# A nanobody against a DUF4313 domain-containing protein

The target was a DUF4313 domain-containing protein from Flavobacteriaceae.

Target sequence: MKIRIRGNSVRFRLTKDEVEILCRTNYIEEITNFPSIDFSYAVGVSDVKELAIDFTNNKIFLHVPEKLIEGWYFNNKVGFSHTAPTNNNRTIDILLEKDFTCLEDRGEDESNNYPNPKSLAN

Starting nanobody, numbered sequentially along the chain: QVQLQESGGGLVQAGGSLRLSCAASGTTDSISAMGWYRQAPGKEREFVATIVDEDYKRYADSVKGRFTISRDNAKNTVYLQMNSLKPEDTAVYYCAVQLSSNSLPEYWGQGTQVTVSS

Modelled complex:
């Protein structure tokens, strides 16, 4: 599972198998073991109206409404986004997306990624 | 290899209670999520409940208010307290766990039968 943080923008990208797990079990987590402390990031189905995100106890937790991910493993929907308010009259952009195969050769292992929609064009 | 041992299934009268247990062994990694699923004859396996910690528990709508999930991290054990059981709760109940280092692969128990008679 990939996470990208740029200022007040957080993007989660899930492989095909990771989307299947999220849709079936309602929860997926990864941990990074730093020398002094563990850091984790997770996606979980929650009783929320919109995508919500927070950082507590060394965990970034993306809360997802159940209705958004119903059938997501099987459909062609790329993902979901929401802009939430934060303190001090600021906002945070939240993106949850399928991880697609890159059209440019980067030498990365993309075998478990979704096919890029542009590469599937006729 | 993670090994899961389920227990506490059996036959019970409608309105009765059962407590399922599932102990995980064979790993030094932390377990991030523990959950219960069930499969009735001729039906697809369905989600019942999951727990990460005291602040994150999820239940299927069909069991809310009747079932309570809990875990003992010292024993790597998840519990499902099933109260006010109905004939519709009759199924094989499966334990599943995810490791914190990577949620893949997911590990499954062999299942325990719960039968609720009317």
């Amino acid at each position: 599972m990939k996470i990208r943080i740029r200022g007040n923008s957080v993007r989660f990208r899930l492989t095909k198998d990771e989307v299947e797990i999220l849709c079936r079990t309602n929860y997926i987590e990864e941990i990074t073991n730093f020398p002094s402390i563990d850091f984790s990031y997770a996606v979980g189905v929650s009783d929320v109206k919109e995508l919500a995100i927070d950082f507590t106890n060394n965990k970034i937790f993306l809360h997802v409404p159940e209705k958004l991910i119903e059938g997501w493993y099987f459909n062609n929907k790329v993902g979901f986004s929401h802009t939430a308010p934060t303190n001090n009259n600021r906002t945070i952009d939240i993106l949850l997306e399928k991880d697609f195969t890159c059209l440019e050769d980067r030498g990365e292992d993309e075998s478990n990624n979704y096919p890029n929609p542009k590469s599937l064009a006729n | 290899q993670v090994q899961l041992q389920e227990s506490g299934g059996g036959l019970v009268q409608a309105g009765g209670s059962l407590r399922l247990s599932c102990a995980a062994s064979g790993t030094t990694d932390s377990i991030s999520a523990m959950g219960w699923y069930r499969q009735a004859p001729g039906k697809e396996r369905e989600f019942v409940a999951t727990i990460v910690d005291e602040d994150y528990k999820r239940y299927a709508d069909s069991v809310k208010g009747r079932f309570t999930i809990s875990r003992d991290n010292a024993k790597n054990t998840v519990y499902l307290q099933m109260n006010s059981l109905k004939p519709e709760d009759t199924a094989v109940y499966y334990c599943a766990v995810q490791l914190s280092s990577n949620s893949l692969p997911e590990y499954w128990g062999q299942g325990t039968q719960v039968t609720v008679s009317s």

All structures and binding effects described here were computed rather than measured, and may be mistaken.

## CDR2 and the target's Y27

The first mutant, V52→F in the nanobody's CDR2, was a far poorer predicted binder than the starting design. The valine had rested against the target's Y27, whereas with phenylalanine the complex could not be modelled reliably. There was probably too little room for another ring beside that tyrosine.

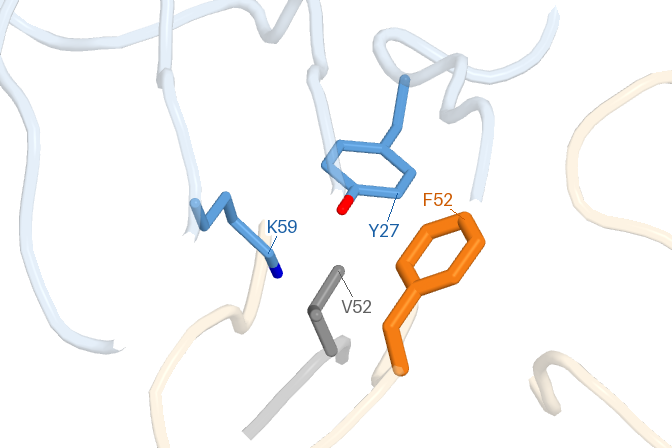
V52→F near the target's Y27 and K59, with the old side chain gray, the new one orange and target residues blue. Here and below, any dashes link polar atoms that lie close in one sampled model; a bond that most other predictions lack is treated as absent in the text.

With T50→D/Y56→F, also in CDR2, computed binding went down sharply. T50 had only grazed the target's T25, but Y56 had lain against the target's Y27, G44, V45 and F61 and hydrogen-bonded to the backbone of N26 and V45. No dependable arrangement emerged, and the loss could not be divided between the added charge and the missing hydroxyl.

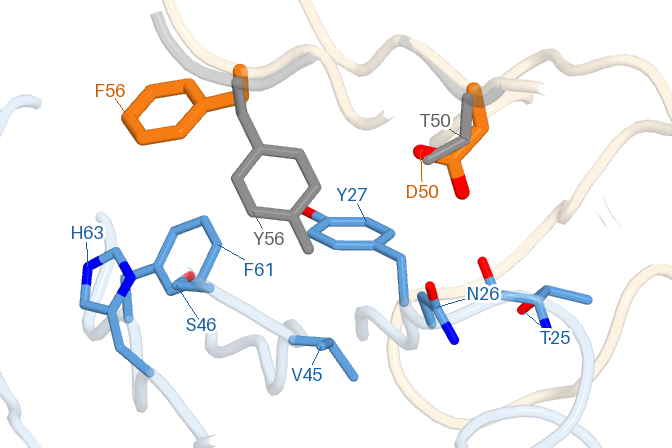
T50→D/Y56→F, laid onto the earlier pose, near the target's T25, N26, Y27 and V45.

## CDR3, Y56 and the strand from Y27 to I31

S100→D in CDR3 weakened the modelled interaction. The serine had hydrogen-bonded to the target's E29 and, backbone to backbone, to I31. Aspartate kept only its packing against I31, and contacts elsewhere were reshuffled. A negative charge was probably an unwelcome neighbour for E29.

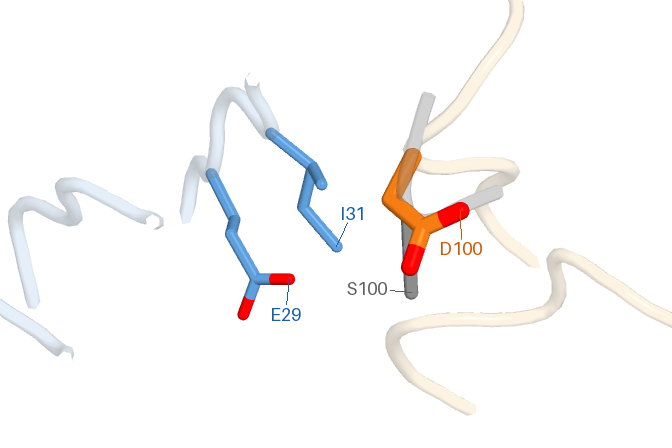
S100→D beside the target's E29 and I31.

Predicted binding was much weaker for Q98→Y. The CDR3 glutamine had formed a hydrogen bond with the backbone of the target's Y27, while the mutant's placement was uncertain. A rigid ring may have been unable to reach that backbone as a flexible polar chain could.

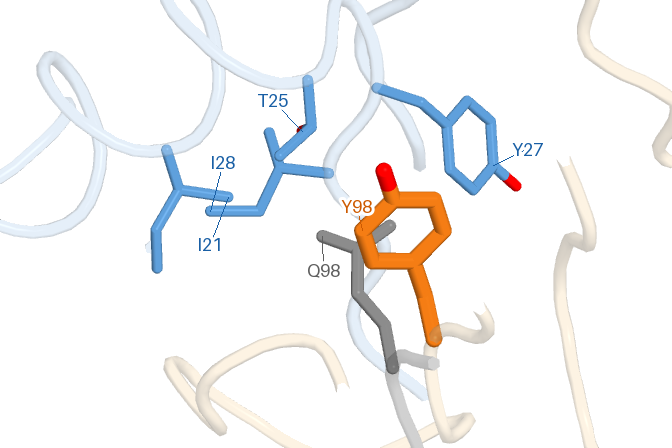
Q98→Y among the target's I21, T25, Y27 and I28.

Y56→V underperformed the starting design in silico by a wide margin, and yielded no trustworthy model of the complex. Valine is short and has no hydroxyl, so it presumably could neither cover the target's Y27, G44, V45 and F61 nor replace the tyrosine's backbone hydrogen bonds.

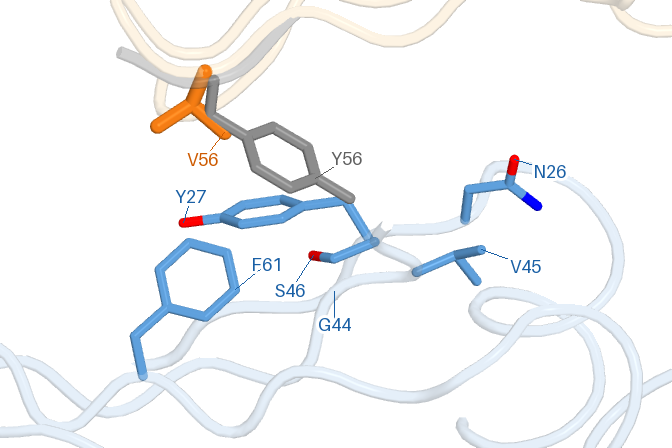
Y56→V, laid onto the earlier pose, near the target's N26, Y27, G44, V45 and F61.

The modelled interaction got stronger with S103→H in CDR3. Like the serine, histidine touched the target's I28 and hydrogen-bonded to the backbone of E29. It also reached the target's E18 and E30, forming a hydrogen bond with E18. A ring that can both pack and donate hydrogen bonds seemed well suited to this acidic patch, and the mutant became the running best.

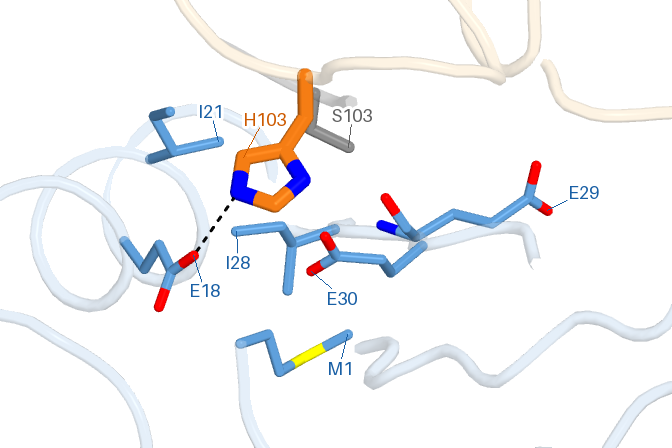
S103→H among the target's E18, I28, E29 and E30.

## Nanobody positions 50, 56 and 100

T50→N/S100→Y was a much poorer predicted binder than the running best. Beforehand, T50 had brushed the target's T25 and S100 had leaned on I31; afterwards, the partners had no reliable fit. Both side chains had grown, and either might have crowded the interface.

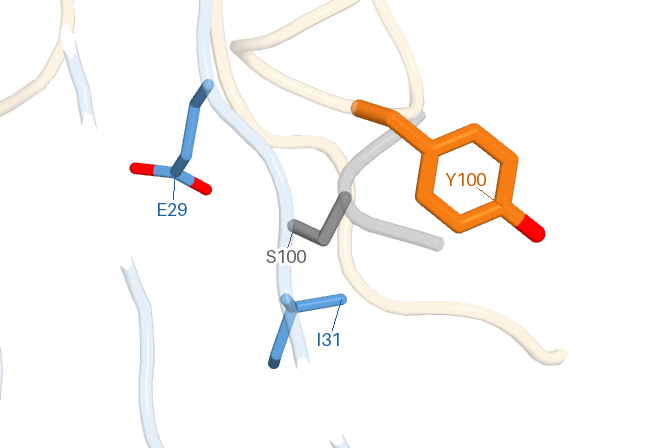
S100→Y from the T50→N/S100→Y mutant, laid onto the earlier pose, beside the target's E29 and I31.

For T50→R, computed binding went down steeply. Arginine made more contact than threonine had, pressing against the target's T25 and hydrogen-bonding to its backbone, while the nanobody's R58 lost a salt bridge to the target's D47. These changes did not readily explain so large a drop, though fitting a long, charged chain here may have been costly.

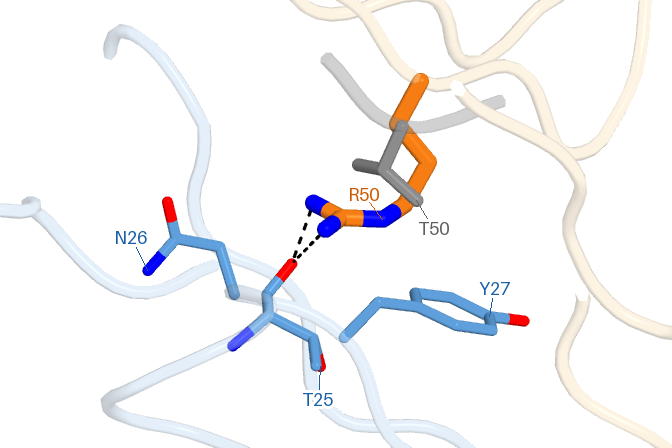
T50→R near the target's T25, N26 and Y27.

Y56→Q/S100→Q left predicted binding far weaker, with no credible binding geometry. The mutant gave up the aromatic ring that had covered the target's Y27, G44, V45 and F61, and lengthened the side chain next to I31. Losing the ring was a plausible cause, given the valine result, but the two mutations were not separated.

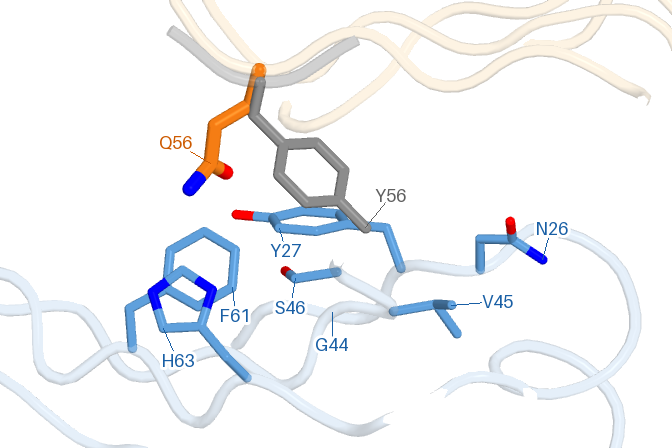
Y56→Q from the Y56→Q/S100→Q mutant, laid onto the earlier pose, near the target's Y27, G44, V45 and F61.

## CDR3 along the target's helix and strand

L104→Y/E106→V performed about as well in silico as the running best. L104 had lain against D17 and I21 in the target's helix, whereas tyrosine only skimmed I21. Valine at 106 traded a salt bridge with the target's R24 for nonpolar contact with I21, and the bridge from the nanobody's R58 to the target's D47 also disappeared. Gains and losses may have cancelled, and neither mutation was kept.

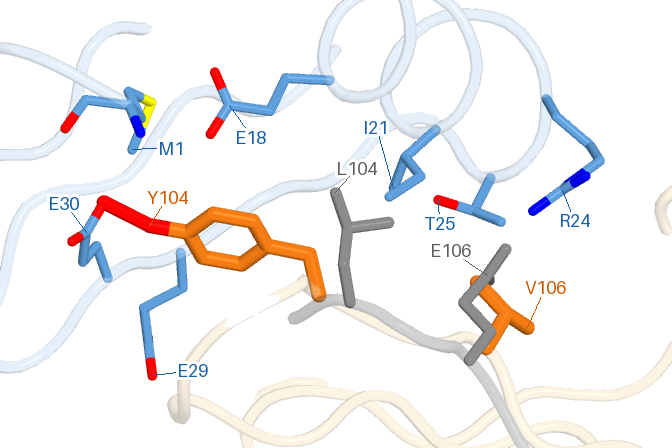
L104→Y/E106→V near the target's E18, I21 and R24.

Computed binding went up with Q98→R/S100→R. R98 preserved the glutamine's hydrogen bonds to the target's T25 and the Y27 backbone, and added packing against I21. R100 stayed against the target's I31 and formed a salt bridge with E29. Nearby, the nanobody's S32 switched from packing to hydrogen bonding with E29, and L104 lost touch with I21. Long, positive side chains plausibly suited this partly nonpolar, partly acidic surface, although neither could be credited alone. Both joined H103 in the running best.

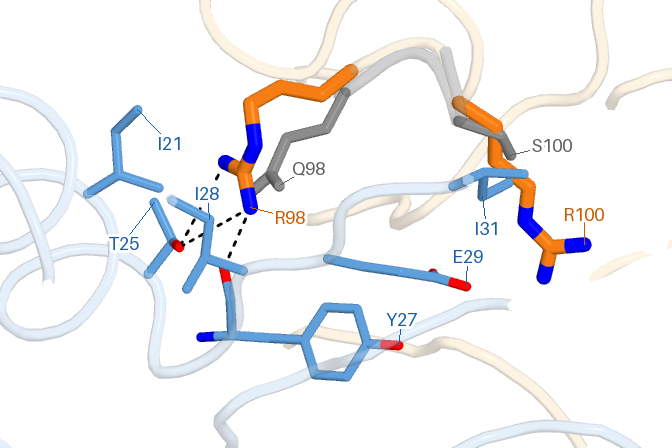
Q98→R/S100→R along the target's I21, T25, Y27, E29 and I31.

N102→S made the modelled interaction much weaker. Neither asparagine nor serine had a lasting contact with the target, so the contacts offered no explanation. The asparagine may have helped to hold CDR3 in shape.

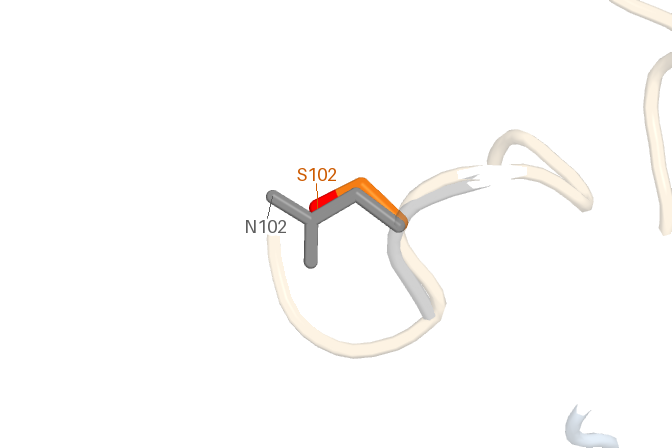
N102→S, with no target residue close enough to be drawn.

## The surface around the target's N26, Y27 and V45

Y56→E/R100→H fell far short of the running best in silico, and its position on the target was unresolved. A carboxylate replaced the ring that had lain against the target's Y27 and F61, while a shorter, mostly neutral side chain replaced the arginine paired with E29. Either could have contributed.

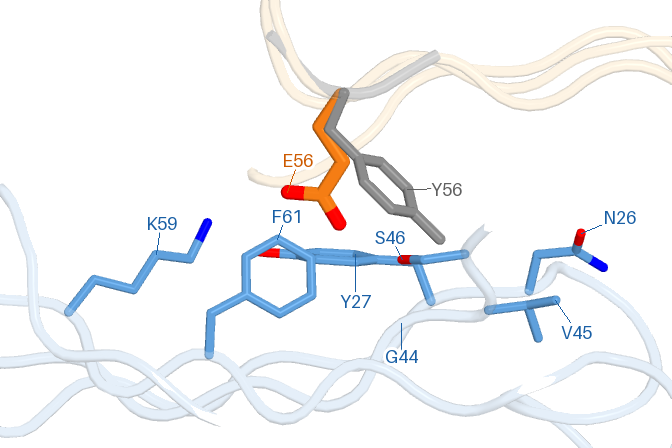
Y56→E from the Y56→E/R100→H mutant, laid onto the earlier pose, near the target's Y27, V45, K59 and F61.

On its own, Y56→F gave weaker predicted binding. Phenylalanine retained the packing against the target's Y27, G44, V45 and F61 but lost the hydrogen bonds to the N26 and V45 backbone. The nanobody's F47 also parted from the target's N26, and R58 lost its bridge to D47. Since the complex stayed well defined, unlike with valine, the ring appeared to seat this residue and the hydroxyl to secure it.

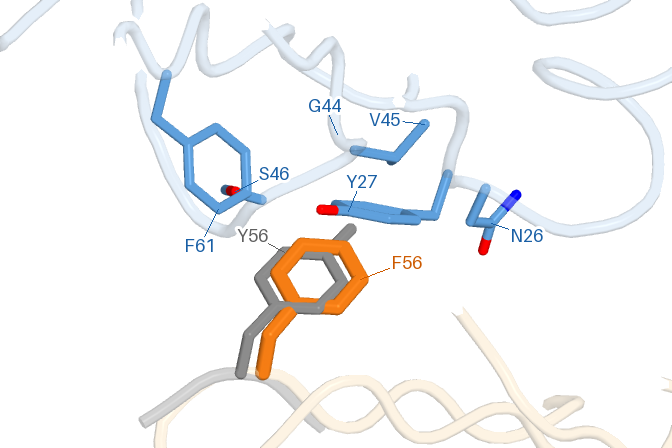
Y56→F against the target's N26, Y27, G44, V45 and F61.

A33→I in CDR1 was a poorer predicted binder. Isoleucine touched the target's Y27 just as alanine had, and the nanobody's L104 regained contact with I21. However, framework residue F47 lost the target's T25 and N26, and the R58 bridge to D47 broke. The extra bulk may have nudged the partners out of register.

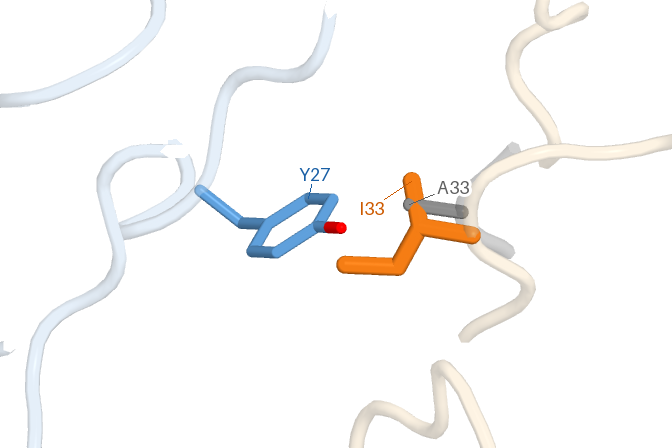
A33→I beside the target's Y27.

Computed binding was essentially unchanged by R58→K in CDR2. Lysine kept the packing against the target's N26 and V45 and the salt bridge with E66, while giving up the hydrogen bond to N26 and the bridge to D47. A long, positive side chain seemed to be enough here. The running best retained arginine.

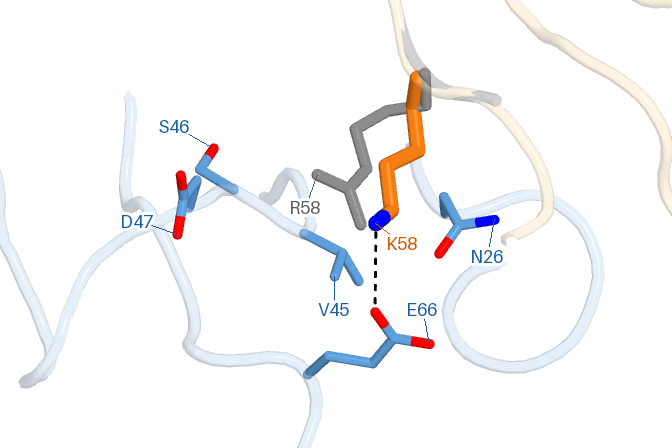
R58→K near the target's N26, V45, D47 and E66.

## CDR3 and position 50 at the edges of the contact

P105→K in CDR3 outperformed the running best in silico and was carried forward. Neither residue contacted the target consistently, and the only change at the interface was the loss of the hydrogen bond from the nanobody's S32 to the target's E29. The contacts therefore did not account for the gain. Removing proline may have relaxed the loop, or the added charge may have complemented the target's acidic residues from a distance.

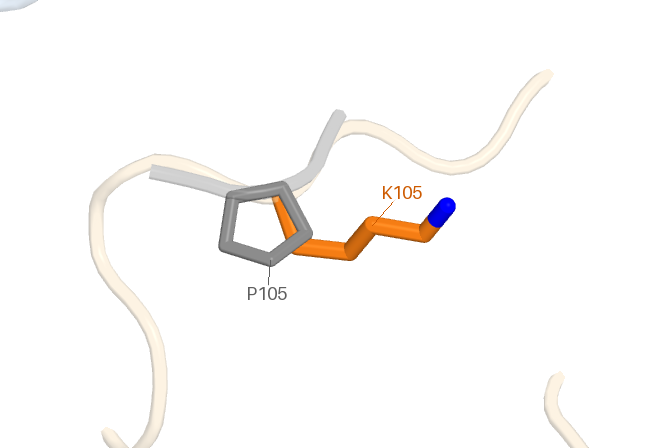
P105→K, with no target residue close enough to be drawn.

With T50→E, the modelled interaction got far weaker and no convincing complex formed. Threonine had made only glancing contact with the target's T25 and N26. Since glutamate and arginine had each done badly alone, the likelier problem was an oversized, charged side chain in a confined spot, whichever the sign of its charge.

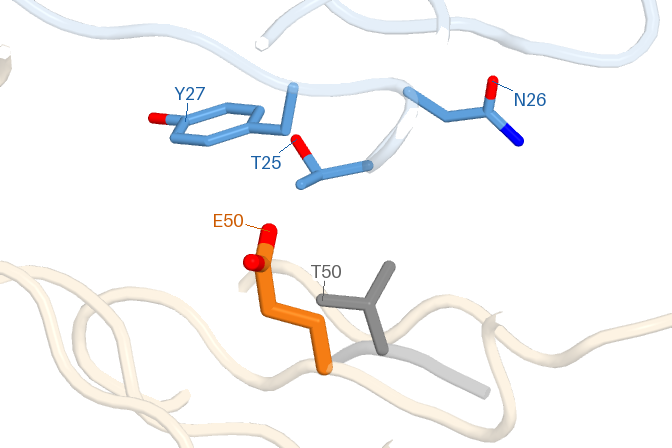
T50→E near the target's T25, N26 and Y27.

L104→Y by itself left predicted binding about level. Leucine had touched only the target's D17, whereas tyrosine lay against D17, E18 and I21 and hydrogen-bonded to T15, E18 and N112. The nanobody's S32 and R100 also gained hydrogen bonds, to the target's E29 and S40 respectively. However, A33 lost the target's Y27, and R98 came close to the like-charged R24, which may have offset the gains. The mutation was not kept.

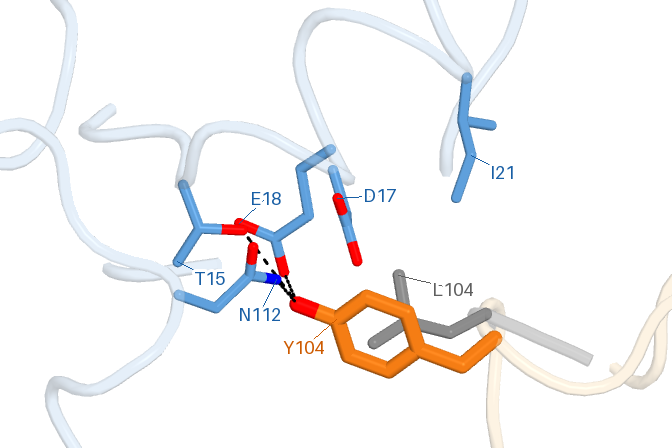
L104→Y among the target's T15, D17, E18, I21 and N112.

## What this target wants from a binder

The best design overall carried Q98→R/S100→R/S103→H/P105→K, all in CDR3. It was a far better predicted binder than the starting nanobody, and its interface was modelled with confidence.

Final nanobody: QVQLQESGGGLVQAGGSLRLSCAASGTTDSISAMGWYRQAPGKEREFVATIVDEDYKRYADSVKGRFTISRDNAKNTVYLQMNSLKPEDTAVYYCAVRLRSNHLKEYWGQGTQVTVSS

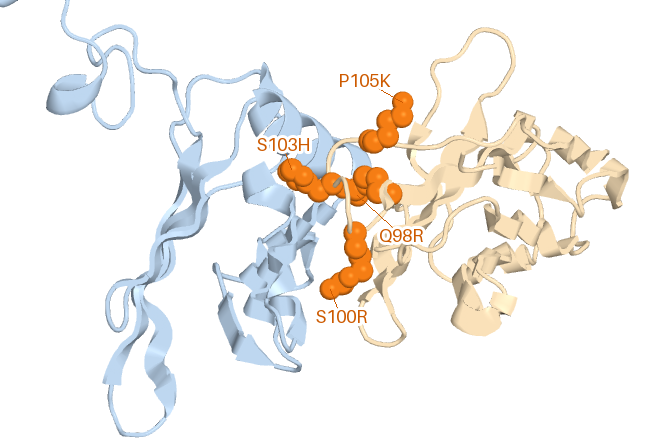
The whole final complex, with the target pale blue, the nanobody pale orange and the side chains that differ from the start as orange spheres.

The predictions favored an anchor around the target's N26, Y27 and V45. Nanobody position 56 needed tyrosine, with a ring for packing and a hydroxyl for the target's backbone. Close by, the small A33, T50 and V52 did better than every replacement tried. Position 58 accepted arginine or lysine, each pairing with the target's E66.

In CDR3, the predictions favored hydrogen-bond donors and positive charge: histidine at 103 for the target's E18, I28 and E30, and arginines at 98 and 100, tested only together, for the stretch from I21 to I31. They also preferred N102 and K105, although neither made steady contact. Position 104 tolerated leucine or tyrosine, and the salt bridge from E106 seemed dispensable, at least alongside Y104.

They disfavored extra bulk at nanobody positions 33 and 52, a long charged residue at 50, tyrosine at 98, aspartate at 100 facing the target's E29, and every replacement tried for Y56. Added contacts alone did not ensure stronger predicted binding, as T50→R and L104→Y showed.